# Editing a minibinder against the flagellar protein FlgN

The target was the flagellar protein FlgN from Streptomyces, possibly a single domain of it.

Target sequence: MDPSTVASLAGSALVAAMATDAWQQARDAVTALWRRDHPDRAEAMEGELTAARTLLLRDDSAAAAATLTQLWQFRLQELLLSDERRTEALTRELHRVAQELARDIAQTAQPGIGSVSMNARATDGGRVYQSAGDMRITER

Starting binder sequence: MSKKEEKFFKKQLKLYKKQLKEKSKDLPSEIKYFISGGDAKAEYNIQYIKTLIKLINLYFKKIEELKNQ

This is the structural model for those sequences.
Amino acid sequence: MDPSTVASLAGSALVAAMATDAWQQARDAVTALWRRDHPDRAEAMEGELTAARTLLLRDDSAAAAATLTQLWQFRLQELLLSDERRTEALTRELHRVAQELARDIAQTAQPGIGSVSMNARATDGGRVYQSAGDMRITER
Amino acid sequence: MSKKEEKFFKKQLKLYKKQLKEKSKDLPSEIKYFISGGDAKAEYNIQYIKTLIKLINLYFKKIEELKNQ
Repeated sequence: MDPSTVASLAGSALVAAMATDAWQQARDAVTALWRRDHPDRAEAMEGELTAARTLLLRDDSAAAAATLTQLWQFRLQELLLSDERRTEALTRELHRVAQELARDIAQTAQPGIGSVSMNARATDGGRVYQSAGDMRITER
Repeated sequence: MSKKEEKFFKKQLKLYKKQLKEKSKDLPSEIKYFISGGDAKAEYNIQYIKTLIKLINLYFKKIEELKNQ
């Protein structure tokens, strides 16, 4: 399993989770990766994740979501490569976390079971799943 | 509420500026190594730095919007 591929998957899943009910689980799961090997950074990472979500909820632009995704992809890759002895184990663990996040996101955001969020714009990098004509979602 | 949000975003902006400074420390050496024909991490690190700059600009924009409210 390639560390950069897993970091890319996980970064995308992490930012996607920020706009869902799974975000606290995502934050906790990702922060735990630092807590084991870099406990002095884990609290800071948790705070930065919370701040990233706050920005994303207040700025629903594609640019904000894409930038946050890129940032966290870089950070996760940096973590995976921080200790060569731990890279393989961390990569497997992050891959498992990314897969669980993707499942949780699909389950909580799945519109086929009574969800009414078909008008929602994705807040995670402009991933719009609906036609262009239905892009109004929380305009005050 | 927007006053608290403004302080929050300013704190995060300061954090990302510090990270940009730290990431930039090794860039001159990485560029020098790359120019000498090495396969350094300079390109990766440049993209990371570009991402931090984009984020800083997003925070500047948000802070300015909150000031005008």

None of these binders was made or assayed, and all structures and effects on binding are predictions.

## The two binder helices and their packing surfaces

The first variant changed K to Y at position 54 and Y to K at position 59 of the starting design, which served as the initial reference. In the binder's second helix, K54 had grazed target T67 and Q70, and Y59 had rested against target L55. The variant ranked far worse, and no reliable complex emerged. Putting a charge beside a leucine was a plausible cause, although the two edits were not separated.

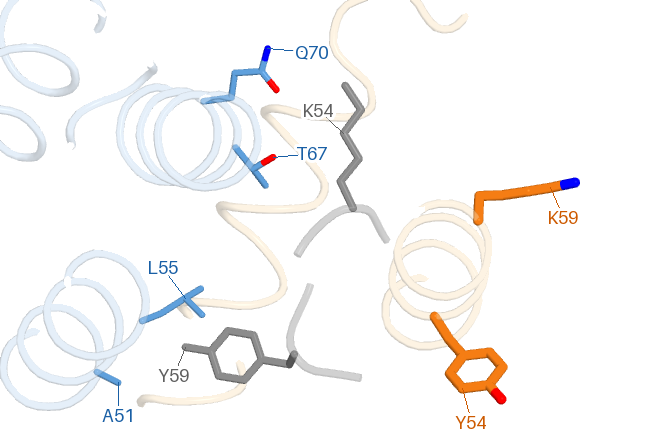
K to Y at position 54 and Y to K at position 59, overlaid on the reference pose, with old side chains gray, new ones orange, and target A51, L55, T67 and Q70 blue. Only one of the repeated predictions is pictured each time, with dashes for its possible hydrogen bonds; the text follows the consensus of the predictions, so the two can differ.

The next variant combined F to W at position 9 with Q to E at position 47. F9, in the first helix, had lain against target T54, L55 and R58, while Q47 had touched target F74. The predicted effect was strongly negative, leaving the binder's placement uncertain. The larger indole may have fitted poorly, or a carboxylate may have been unwelcome beside the target's aromatic ring.

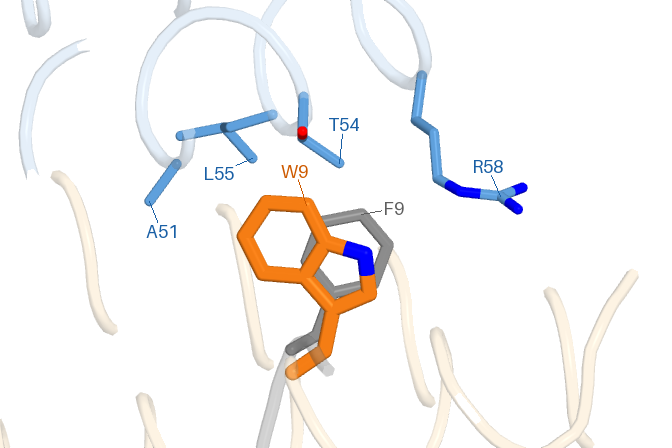
F to W at position 9, beside target A51, T54, L55 and R58.

A single edit, Y to H at position 48, altered a second-helix residue that had leaned on target F74. It was predicted to diminish binding sharply, and no dependable pose remained. Histidine perhaps made a poorer partner than tyrosine for the target ring in this design, but there were no contacts to confirm that.

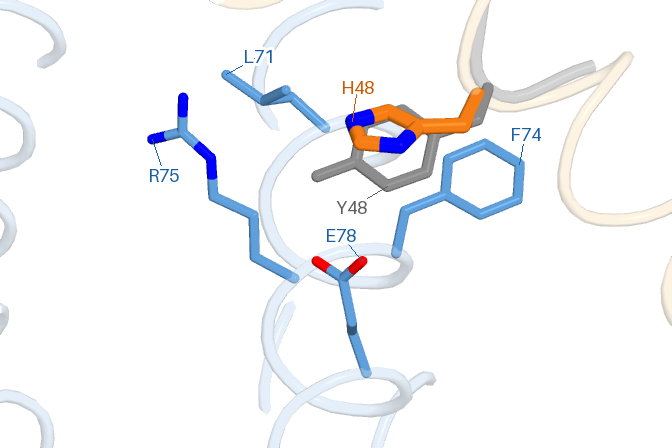
Y to H at position 48, overlaid on the reference pose near target L71, F74, R75 and E78.

The edit K to A at position 54 shortened the lysine that had brushed target T67 and Q70. This variant ranked about the same and was not kept. Alanine made only a glancing contact with target T67, so the lysine's length and charge apparently contributed little.

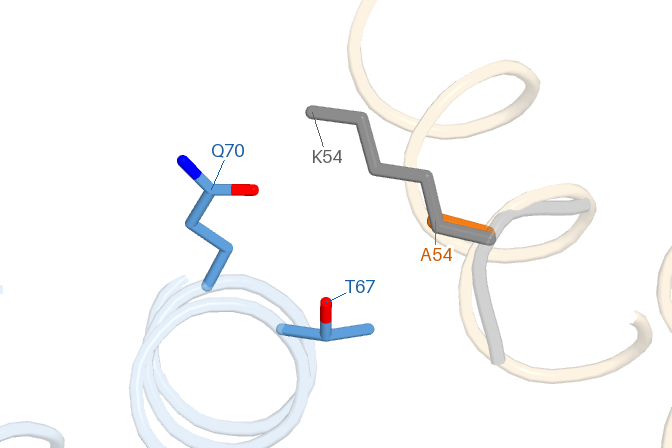
K to A at position 54, with target T67 and Q70.

Two side chains were then enlarged, by Y to W at position 44 and L to F at position 58. Y44 had contacted target F74 and Q77 and hydrogen bonded to the F74 backbone, while L58 had sat against target A64 and T67. The variant ranked much worse and could not be placed with confidence. Loss of the tyrosine hydroxyl or crowding by either new ring could have been responsible.

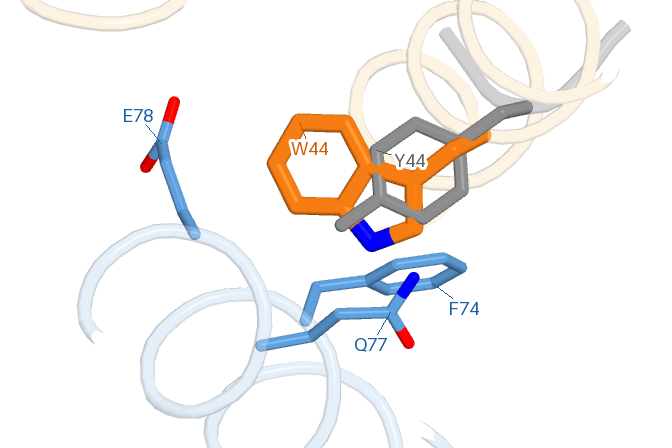
Y to W at position 44, overlaid on the reference pose beside target F74, Q77 and E78.

Another variant paired Q to V at position 47 with Y to L at position 48, replacing two residues that had both touched target F74. The predicted effect was again strongly negative, with no trustworthy arrangement of the chains. The pair may have disturbed the fit around that phenylalanine, and valine, being branched close to the backbone, is also a relatively poor helix former.

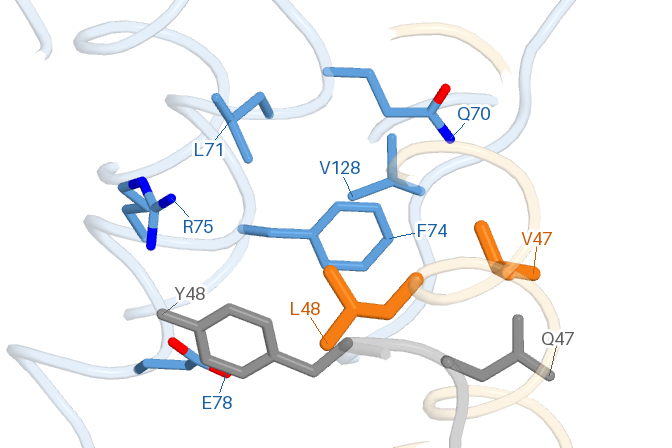
Q to V at position 47 and Y to L at position 48, near target Q70, L71, F74, R75 and E78.

In the binder's first helix, F to N at position 9 was tried together with Y to E at position 16. F9 had covered target T54, L55 and R58, and Y16 had touched target L71. The variant ranked far worse and gave no credible complex. Smaller polar side chains probably covered the target's leucines less well, though neither edit could be blamed alone.

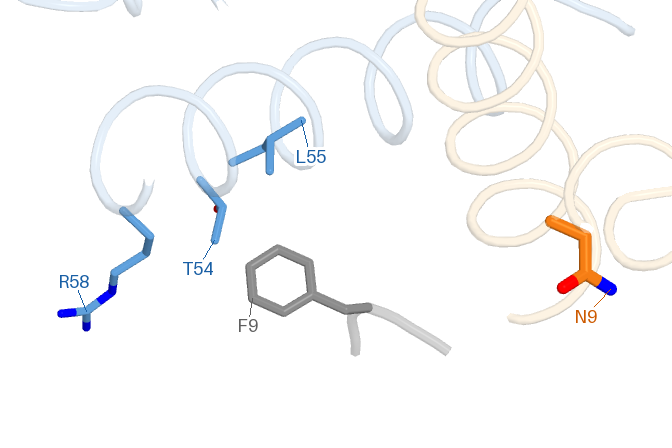
F to N at position 9, overlaid on the reference pose beside target T54, L55 and R58.

Next came Y to A at position 44 with L to F at position 55. Binder Y44 had supplied packing and a hydrogen bond at target F74, and binder L55 had nestled against target T67 and L68. Together the edits were predicted to diminish binding greatly, and the binding mode was unresolved. Alanine presumably gave up the tyrosine's contacts, while phenylalanine may have overfilled the leucine's space. The starting design remained the reference.

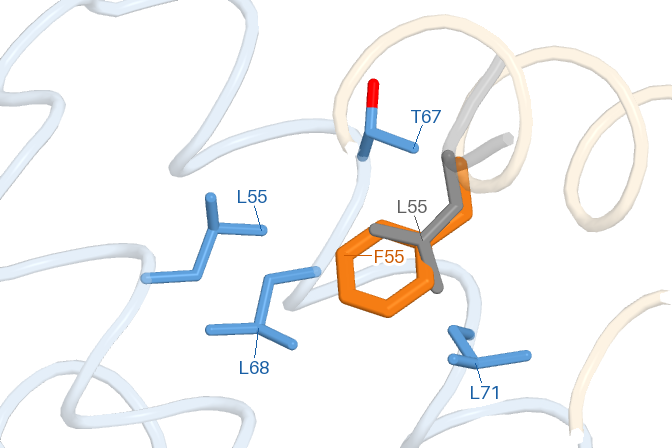
L to F at binder position 55, among target L55, T67, L68 and L71.

## The chain ends and the surface around target R58

One variant brought together K to E at position 4, F to M at position 8 and Q to E at position 69. F8 had lain on target A51 and T54, whereas K4 and the terminal Q69 had made no lasting contact. The variant ranked better and became the reference, carrying all three edits forward. M8 settled against target T50 and A51, E69 formed a salt bridge with target R58, and E4 stayed unengaged. Elsewhere, binder Y16 reached target E48, binder Y59 hydrogen bonded to the target A52 backbone, and binder L66 met target R58, while binder L15 and Q47 lost their contacts. Better engagement of the arginine was a likely contributor, but no edit was isolated.

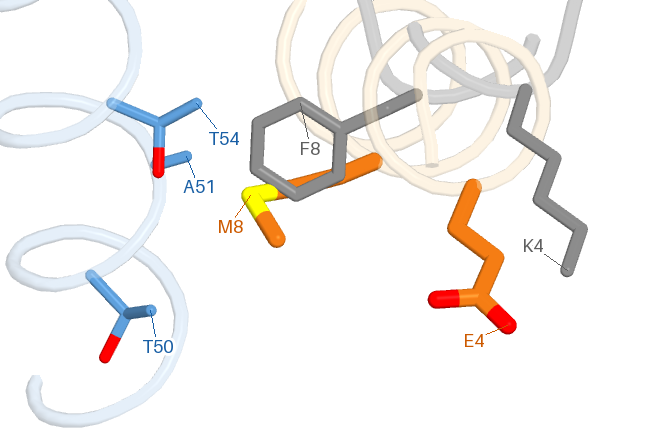
F to M at position 8 and K to E at position 4, with target T50, A51 and T54.

The following variant changed E to G at position 5, T to Y at position 51 and Y to L at position 59. E5 had touched target T54 and paired with target R58, T51 had fitted among target Q70, L71 and F74, and Y59 had engaged target A52 and L55. The predicted effect was strongly negative, and no reliable pose was found. A lost salt bridge, crowding at position 51 and a lost hydrogen bond were all possible causes.

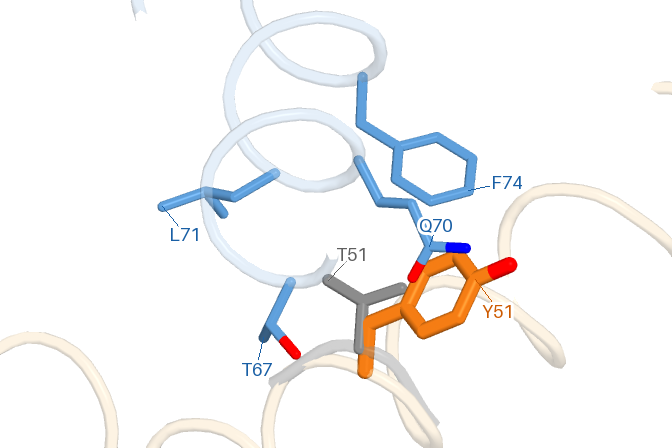
T to Y at position 51, overlaid on the reference pose among target T67, Q70, L71 and F74.

On its own, E to K at position 5 reversed the charge of that same partner of target R58. The edit was predicted to diminish binding. K5 still touched target T54 but brought a positive charge near the arginine, so repulsion had probably replaced attraction.

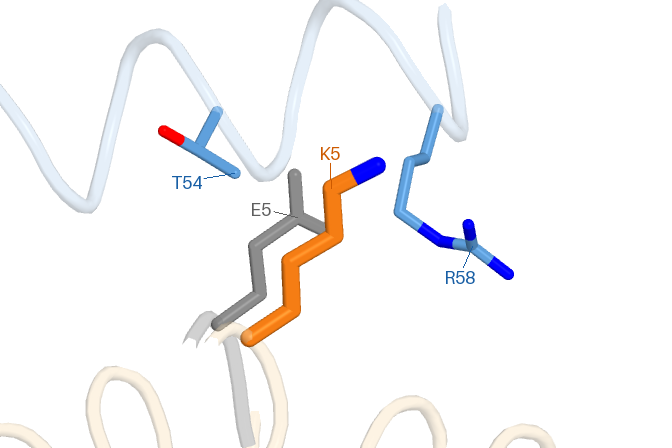
E to K at position 5, beside target T54 and R58.

The edit L to R at position 58 replaced the leucine lying against target A64 and T67. This variant ranked far worse, with no convincing bound arrangement. A long, charged side chain was probably ill suited to that small, largely nonpolar patch.

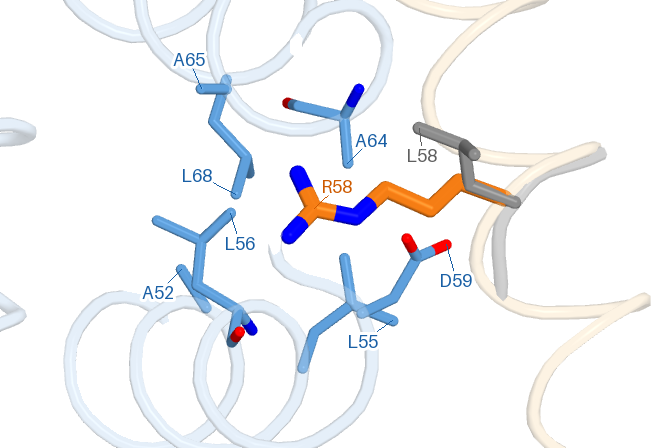
L to R at binder position 58, overlaid on the reference pose near target L55, D59, A64 and L68.

The edit K to G at position 62 removed a side chain that had rested on target L55 and R58. Its predicted effect was positive, and the variant became the reference. G62 made no persistent contact, but binder K61 gained a salt bridge with target D59 and binder Y59 reached target A51, while binder Y44 left target Q77. Removing a positive charge beside the target arginine may have outweighed glycine's usual cost in a helix.

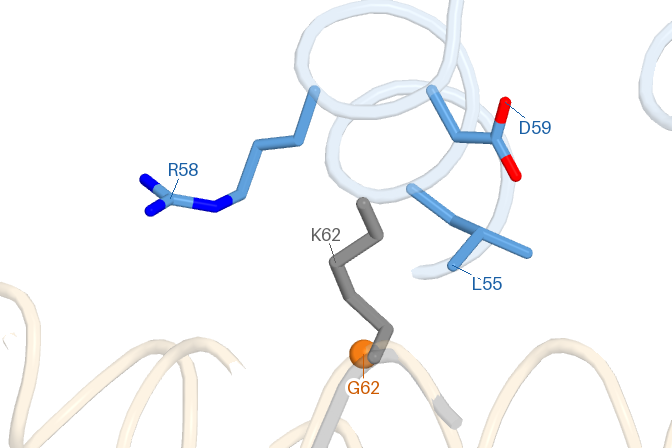
K to G at position 62, with target L55, R58 and D59.

## The first helix and its surroundings

The edit Q to L at position 12 replaced a glutamine that had touched target E48 and A51. The variant ranked worse. Leucine kept both neighbors, and binder Y44 regained target Q77, but the bridge from binder K61 to target D59 disappeared. A polar amide may have suited the nearby glutamate better, although the distant loss had no obvious explanation.

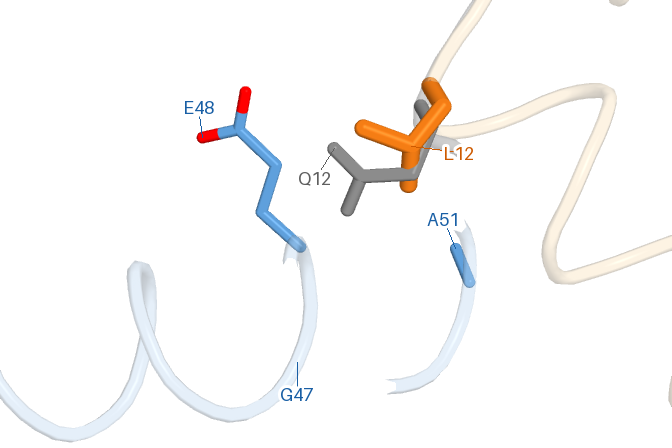
Q to L at position 12, beside target G47, E48 and A51.

The edit Y to I at position 16 replaced a residue that had hydrogen bonded to target E48 and touched target L71. The predicted effect was neutral, and the reference stood. I16 made no regular contact. Binder L55 lost target T67 and binder Y59 lost its hydrogen bond, while binder Y44 regained target Q77. The interactions of Y16 were apparently dispensable here.

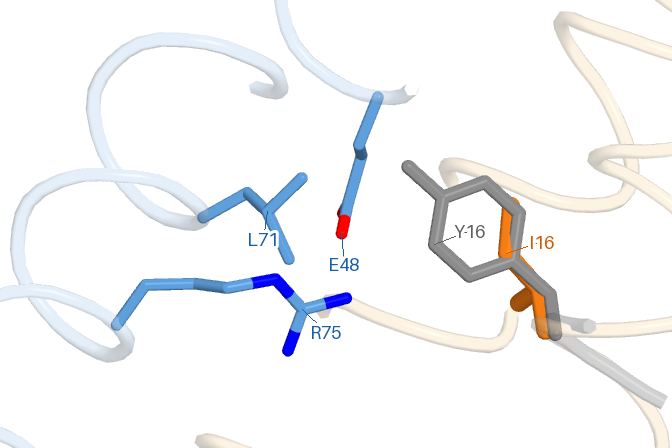
Y to I at position 16, with target E48, L71 and R75.

A further variant joined Q to Y at position 19 with L to F at position 58. Q19 had hydrogen bonded to target R75, and L58 had contacted target A64 and T67. The pair was predicted to diminish binding. Y19 kept the hydrogen bond and lay along the arginine, and F58 additionally reached target L55, D59 and A63. Among other shifts, binder Y48 lost its bond to target R75 and binder Y16 its packing against target E48. The larger side chains may have gained surface at the expense of neighboring interactions.

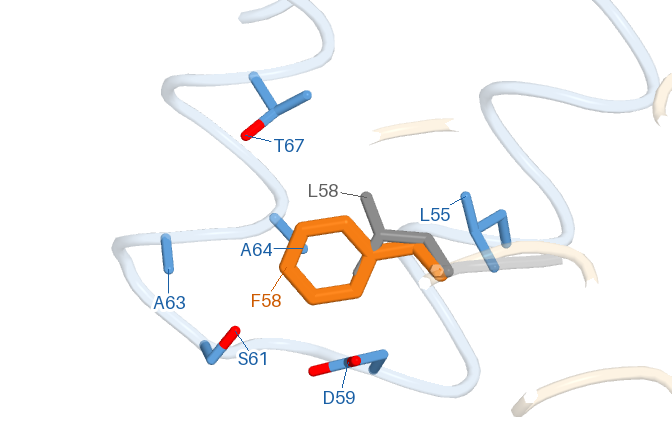
L to F at binder position 58, among target L55, D59, A63, A64 and T67.

The edit Q to E at position 19 was accompanied by Y to S at position 48. Both old residues had hydrogen bonded to target R75, and Y48 had also bonded to target E78 and lain against it and F74. The ranking was essentially unchanged, and neither edit was retained. E19 formed a salt bridge with target R75, while S48 still touched target F74. The new charge pair may have offset the lost tyrosine contacts, and a ring at position 48 was evidently not always required.

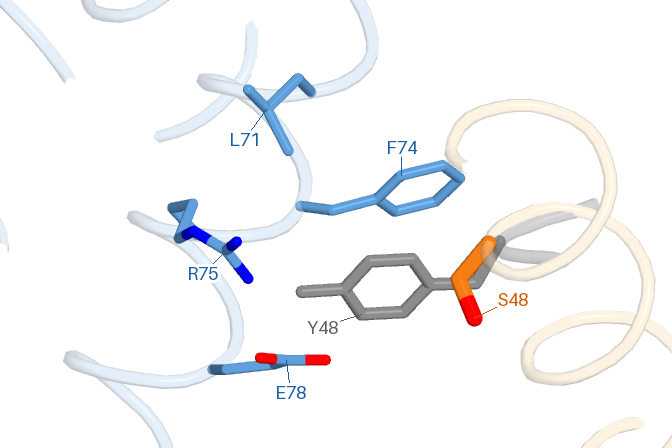
Y to S at position 48, near target L71, F74, R75 and E78.

The edits M to S at position 1 and G to T at position 37 altered the binder's amino terminus and a first-helix residue, neither in sustained contact with the target. They were predicted to boost binding, and both were kept. Neither new residue engaged the target, so the contacts did not explain the gain.

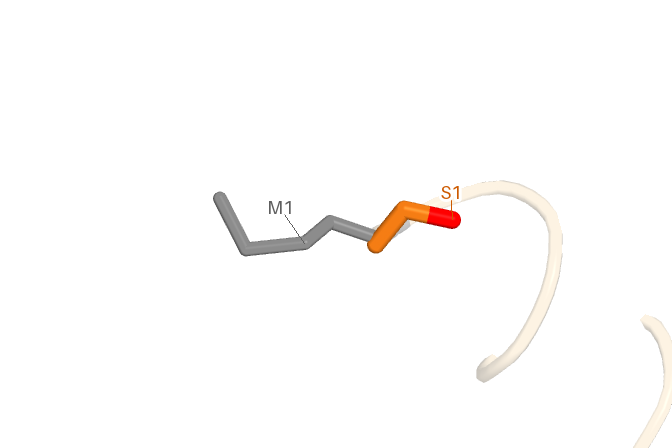
M to S at position 1, with no target residue near enough to be drawn.

## The interface as a whole

That last variant was the best design and ranked far better than the start. It carried M to S at position 1, K to E at position 4, F to M at position 8, G to T at position 37, K to G at position 62 and Q to E at position 69, and its interface was predicted with confidence.

Final binder sequence: SSKEEEKMFKKQLKLYKKQLKEKSKDLPSEIKYFISTGDAKAEYNIQYIKTLIKLINLYFKGIEELKNE

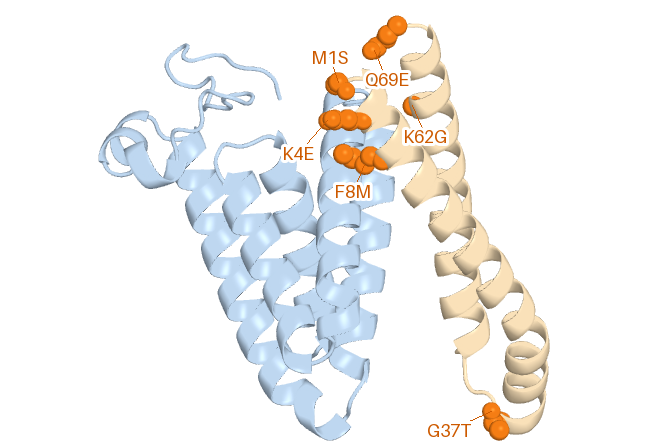
The final complex, with the target pale blue, the binder pale orange and side chains that differ from the start as orange spheres.

The predictions favored a largely nonpolar core, with binder M8, F9 and Y59 covering the target from T50 to L55, binder L55 and L58 around target T67, and binder Y44, Y48 and the compact T51 around target F74. Much of the evidence for these residues came from combined edits, so their individual requirements remained uncertain. Binder positions 16 and 54 tolerated smaller side chains.

Around that core, the predictions favored complementary polar groups: acids at binder positions 5 and 69 for target R58, lysines at 23 and 61 for target E78 and D59, glutamine at 12, a partner at 19 for target R75, and glycine over lysine at 62. They disfavored positive charge at binder positions 5 and 58, leucine at 12, histidine at 48, and every tried combination that introduced a bulkier ring into the core.